Biochemist: The target is a GNAT family N-acetyltransferase from Streptomyces, possibly a single domain of it.

Its sequence is: MRVPHPTRAFWCERITYRTMDADDVADVARYAVSAPAEAIRRIRADVRELAHALPPIERHRALSWVDGGGCVGAIGALHRGEACGFSLSHRGRWTEWSVRPYLEFRVDGGSLIPVLGSACGPC

The starting design is a 72-residue minibinder: MARLAVFVKGQLYIFDAESPTPAQARRLLDSFIEEFPDEEILVDAFNSPIAERVAEEYRRKYGRVKRLFKQA

Structure prediction before any mutation:
């Protein structure tokens, strides 16, 4: 019949590559949060943790993003419905964080009703 | 909880279901195929071998249907 009213949420992904090549994935974390500030707070926490062990150049880049306009810009982008991200090299590894806004549909009872093609009732 | 993720025209949609069937997943993906006839559609599934097999089927069947997320 009708699809439940969707909610806006934010899909977060952290991918670590074994080398600077994008094809060798070592680790993936995925989760959703309900607010832009929460998504960015989690990235900031991760970056701060990594920053303590970074060489000076990489550490400065990381802390500048965490404490500077990069984080603010990321939160703003998410509020506007835009994706954002950050990436960092550490000890020959590469980590990417990304956040994407999405519409979440909860389908109770396992029914997946088409939401885009036509109205269910007049069929 | 099974999840089917679809990204098209800059919008990400995630459908959560407890026990999806192949027919339900196909109907959902068919609605995106029909609504967006000329758009690239990115699809992935989580926590459901059934939904993942259907997503893979559509990526093979339609050249404009691609993977959304990287795999570990």
């Amino acid at each position: 019949m009708r699809v439940p009213h969707p909610t806006r949420a934010f899909w977060c992904e952290r991918i670590t590559y074994r080398t600077m090549d994008a094809d060798d994935v070592a680790d993936v974390a995925r989760y959703a949060v309900s607010a832009p500030a929460e998504a960015i707070r989690r990235i900031r926490a991760d970056v701060r943790e990594l920053a303590h062990a970074l060489p000076p150049i990489e550490r400065h880049r990381a802390l500048s993003w965490v404490d500077g306009g990069g984080c603010v810009g990321a939160i703003g982008a998410l509020h506007r419905g835009e994706a954002c991200g950050f990436s960092l090299s550490h000890r020959g590894r590469w980590t990417e964080w990304s956040v994407r806004p999405y519409l979440e549909f909860r389908v109770d009872g396992g029914s997946l009703i088409p939401v885009l093609g036509s109205a269910c009732g007049p069929c | 909880m099974a999840r089917l993720a679809v990204f098209v025209k800059g919008q990400l949609y995630i459908f959560d279901a407890e026990s999806p069937t192949p027919a339900q997943a196909r109907r959902l993906l068919d609605s995106f195929i029909e609504e967006f006839p000329d758009e690239e559609i990115l699809v992935d599934a989580f926590n459901s071998p059934i939904a993942e097999r259907v997503a893979e089927e559509y990526r093979r069947k339609y050249g404009r249907v691609k993977r959304l997320f990287k795999q570990a």

Where does it sit?

Structural biologist: Its second strand pairs with a target strand through backbone hydrogen bonds to target L103, F105 and V107. Its first helix lies against the target loop around L116, and its C-terminal loop reaches target W11, Y17 and R30. All the structures and outcomes here are model predictions, not experimental measurements.

Biochemist: What does A25W do in the binder's first helix?

Structural biologist: Predicted binding is about the same as for the start. Alanine only grazes target L112, and tryptophan finds no steady partner, so the extra bulk seems to go unused.

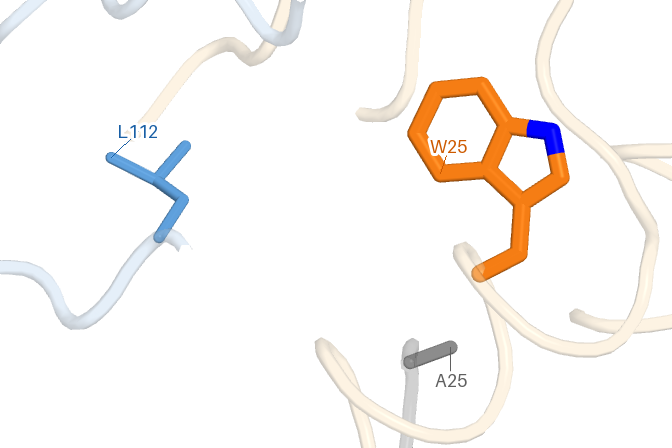
A25W beside target L112, with the old side chain gray, the new one orange and target residues blue. Throughout, dashed lines are the polar contacts of just the one model drawn; the text counts only contacts that most of the models share.

Biochemist: And F69I, in the binder's C-terminal loop?

Structural biologist: That variant is predicted to bind far more weakly. Phenylalanine rests against target W11, E13 and R30, whereas with isoleucine the binder cannot be placed reliably. A shorter, branched side chain probably cannot replace the flat ring.

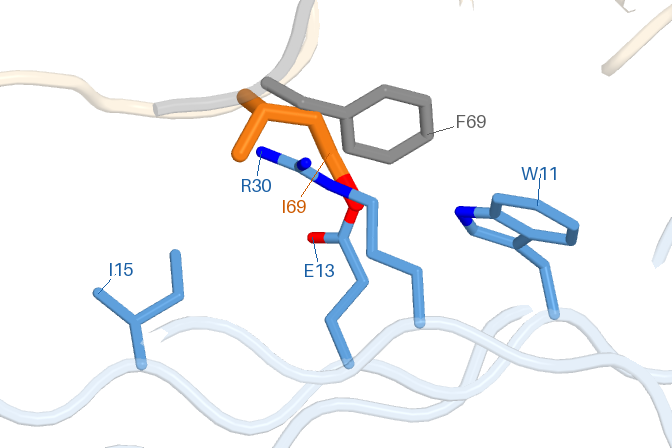
F69I with target W11, E13, I15 and R30.

Biochemist: What about S31I, in the first helix?

Structural biologist: The modelled interaction is essentially unchanged. Serine meets target P114, and isoleucine reaches L116 as well, but the added nonpolar contact brings no clear benefit.

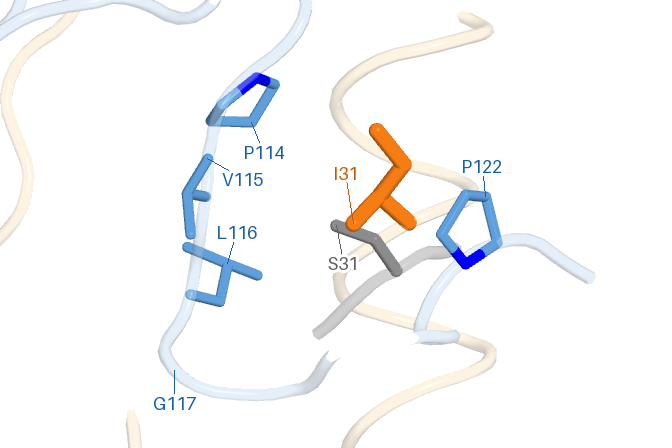
S31I with target P114, V115, L116, G117 and P122.

Biochemist: How does L12V fare in the second strand?

Structural biologist: It is computed to be strongly unfavorable. Leucine nestles against target W11, R100 and Y102 while its backbone bonds to target L103. With valine there is no dependable binding arrangement, perhaps because it is too short to fill that space.

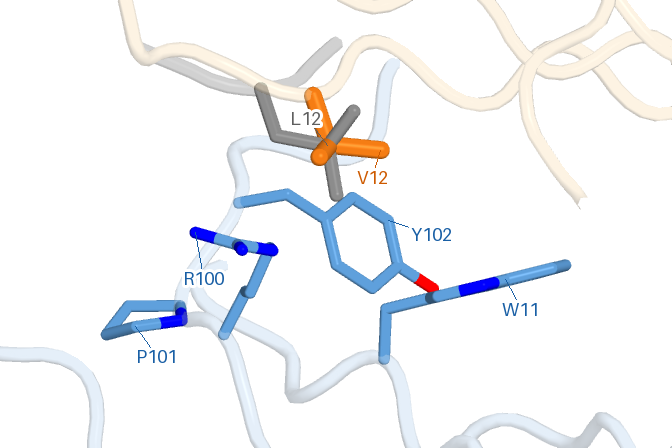
L12V with target W11, R100, P101 and Y102.

Biochemist: Back in the C-terminal loop, what does F69Y do?

Structural biologist: It is predicted to weaken binding greatly, and the binder's placement becomes uncertain. Tyrosine keeps the ring, so aromatic character alone is not enough. The spot by target W11, E13 and R30 may lack room or a suitable partner for the hydroxyl.

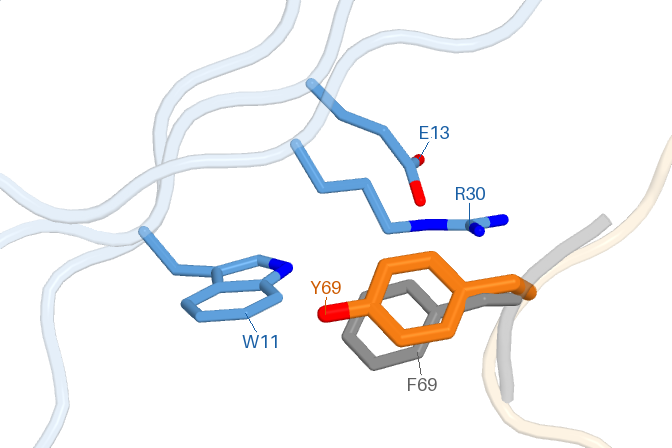
F69Y laid onto the earlier design's pose, with target W11, E13 and R30.

Biochemist: And S31A, in the helix?

Structural biologist: Predicted binding holds level. Alanine gives up serine's contact with target P114 and just brushes I113 and L116. Serine, isoleucine and alanine all seem acceptable here, and the start remains the best design so far.

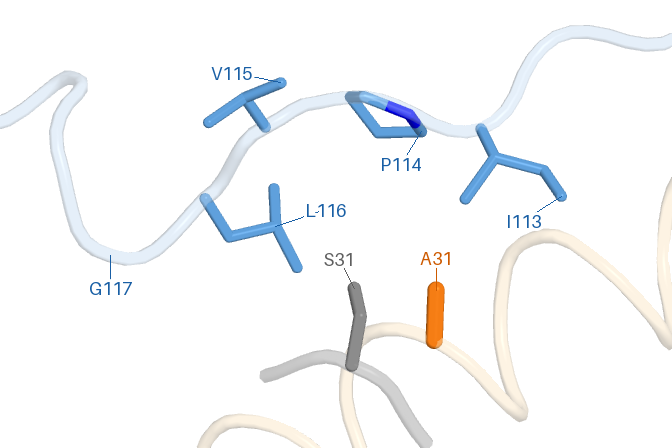
S31A with target residues I113 through G117.

Biochemist: What happens with F7E, in the first strand?

Structural biologist: This variant is predicted to bind more tightly. Phenylalanine hardly reaches target R100, whereas glutamate forms a salt bridge with it. Pairing a negative charge with the arginine is the likely gain. F7E is carried forward in the best design so far.

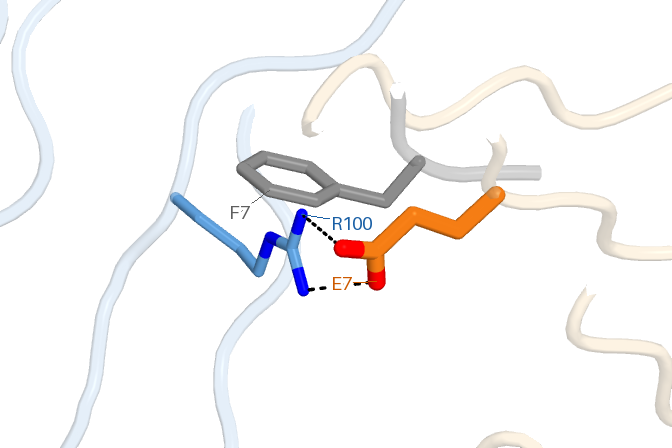
F7E with target R100.

Biochemist: On that background, what does L28I do in the first helix?

Structural biologist: The modelled interaction gets much stronger. Leucine skims target P114, isoleucine skims target V107, and elsewhere binder F69 loses its contact with target E13. These contacts do not explain so large a gain, though the different branching might alter how the helix settles. The best design so far now carries F7E and L28I.

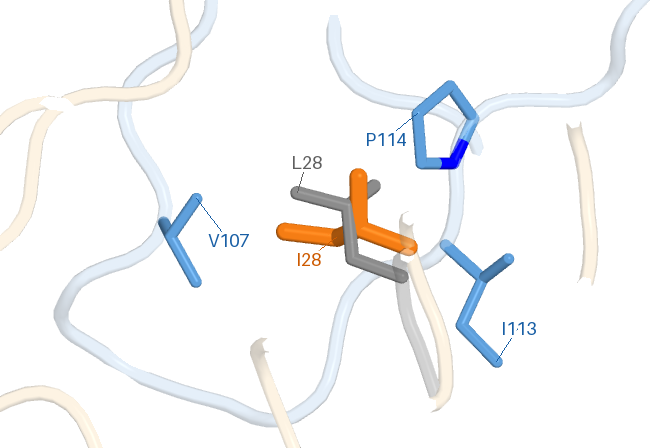
L28I with target V107, I113 and P114.

Biochemist: What about M1N, at the binder's N-terminus?

Structural biologist: It is computed to be neutral and is not kept. Methionine's faint contact with target R106 disappears, as does the packing of binder D16 against target E104, with no evident cost.

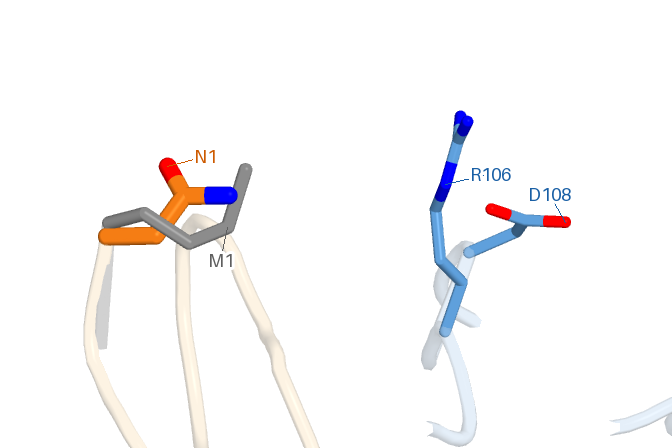
M1N with target R106 and D108.

Biochemist: How does K70P fare in the C-terminal loop?

Structural biologist: The variant is predicted to bind much more weakly. Lysine lies against target I15 and hydrogen bonds to Y17, while proline keeps only the backbone bond to target R30. Neighboring binder F69 also trades its contact with target R30 for one with E13. Losing the long side chain and stiffening the loop could both contribute.

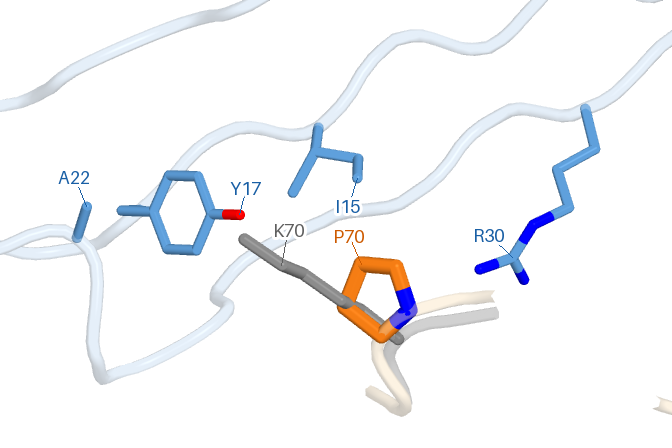
K70P with target I15, Y17, A22 and R30.

Biochemist: And A17K, in the second strand?

Structural biologist: That edit is computed to be highly unfavorable. Alanine only just meets target V107, and lysine makes fuller contact, so the contacts alone do not account for the loss. A long, charged side chain may be a poor fit beside that nonpolar valine.

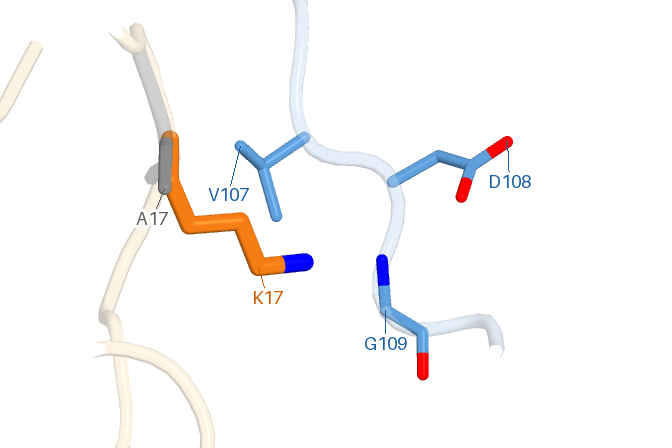
A17K with target V107, D108 and G109.

Biochemist: What does R3I do in the first strand?

Structural biologist: The modelled interaction gets weaker. In the best design so far, arginine leans on target W11. Isoleucine makes no lasting contact, and binder F46 also comes away from target R30. Arginine's reach and flat, positive end probably suit the tryptophan ring.

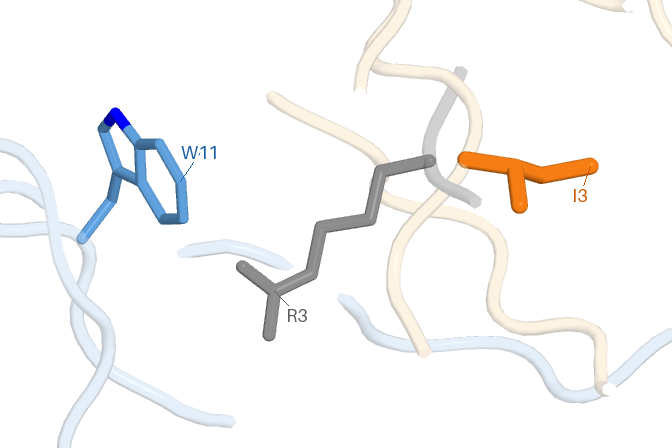
R3I with target W11.

Biochemist: What about R27V, in the first helix?

Structural biologist: Predicted binding scarcely moves. Arginine grazes target S111, while valine sits against target I113. Binder Q24 also gains a hydrogen bond to the backbone of target D108, and binder I28 meets target P114. Despite these additions, the best design so far stands.

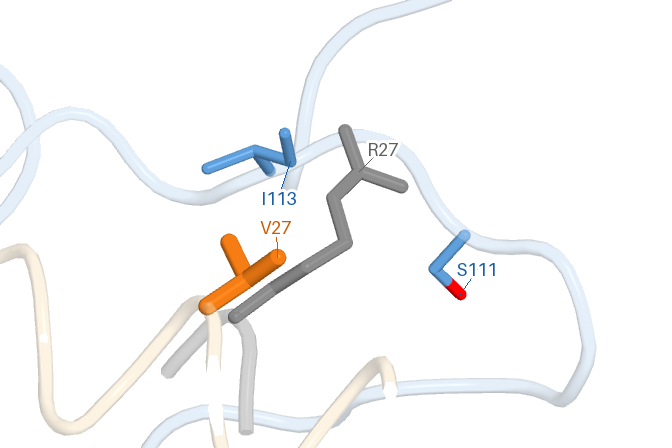
R27V with target S111 and I113.

Biochemist: And A72L, at the binder's C-terminus?

Structural biologist: It makes little computed difference. Alanine lightly touches target V25 and V28, and leucine spreads across target V25 through V28. Chain ends are often mobile, which may limit the value of that packing.

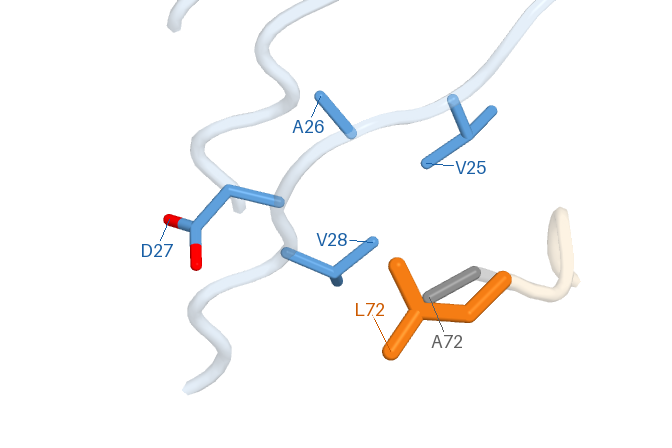
A72L with target V25, A26, D27 and V28.

Biochemist: How does E35Q fare in the first helix?

Structural biologist: The modelled interaction stays about as strong. Glutamate at this stage only brushes target L116, G117 and S118, and glutamine settles against L116. Removing the charge seems to matter little.

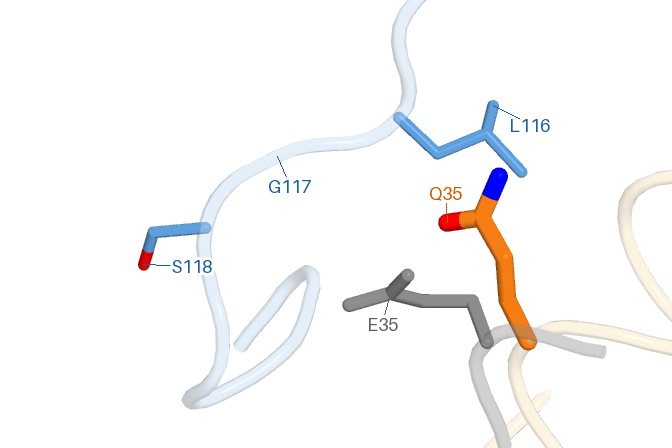
E35Q with target L116, G117 and S118.

Biochemist: And E35T at the same position?

Structural biologist: That is also computed to be neutral. Threonine retains just a glancing contact with target L116, suggesting a tolerant position at the interface's edge. Glutamate stays.

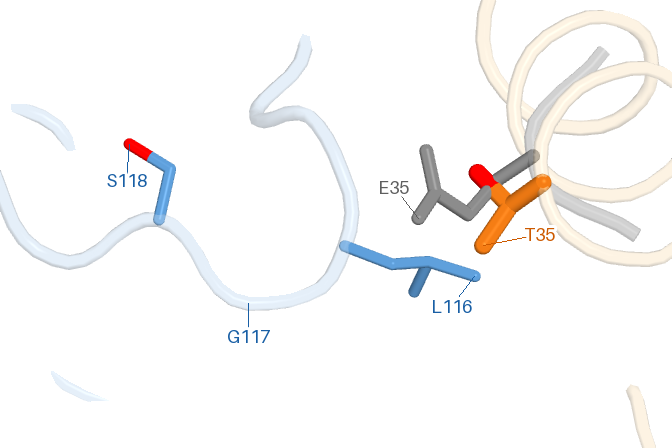
E35T with target L116, G117 and S118.

Biochemist: What does D16V do in the second strand?

Structural biologist: It is predicted to strengthen binding, and it is kept. Aspartate lies against target E104, putting two negative charges close together. Valine contacts both E104 and R106 of the target and preserves the backbone bonds to F105 and V107. Relief of repulsion is a plausible cause, perhaps helped by the added packing and valine's preference for strands.

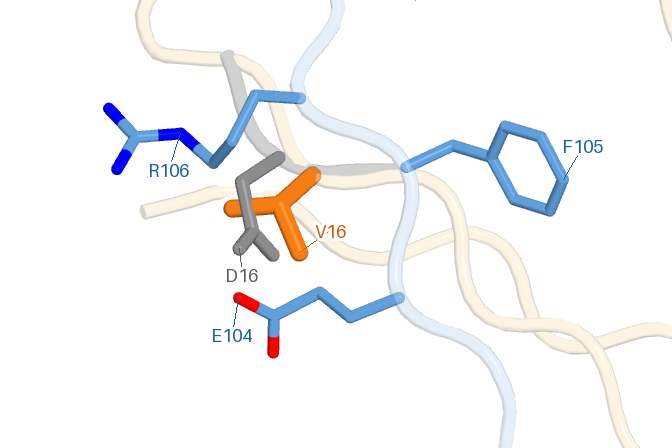
D16V with target E104, F105 and R106.

Biochemist: Which design comes out best overall?

Structural biologist: The one combining F7E, L28I and D16V. It is predicted to bind far more tightly than the start, with a confidently modelled interface.

Its sequence is: MARLAVEVKGQLYIFVAESPTPAQARRILDSFIEEFPDEEILVDAFNSPIAERVAEEYRRKYGRVKRLFKQA

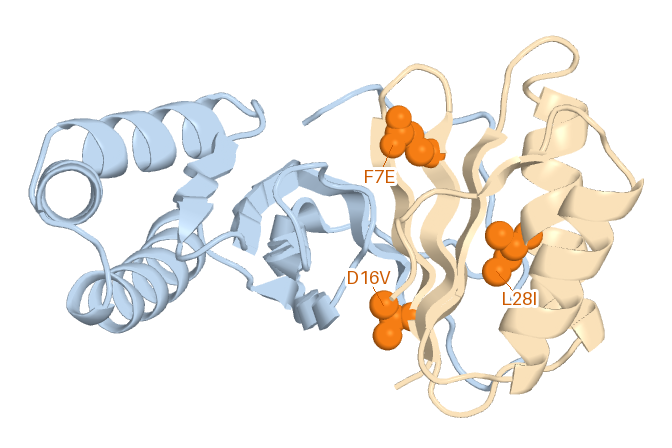
The whole final complex, with the target pale blue, the binder pale orange and side chains that differ from the start as orange spheres.

Biochemist: So what does this target want from a binder?

Structural biologist: The predictions favor a paired strand, with the backbone of binder L12, I14 and V16 bonded to target L103, F105 and V107, and binder Y13 and F15 packed alongside. Within that strand they prefer leucine to valine at 12, uncharged valine to aspartate at 16, and small alanine to lysine at 17.

Elsewhere on the binder, they favor glutamate at 7 facing target R100, arginine at 3 and phenylalanine at 69 against target W11, and lysine at 70 reaching target I15 and Y17. Isoleucine is strongly preferred to leucine at 28, for reasons that remain unclear.

They argue against isoleucine at 3, isoleucine or tyrosine at 69, and proline at 70. Binder positions 1, 25, 27, 31, 35 and 72 tolerate the edits tried, but extra contact there does not by itself bring tighter predicted binding.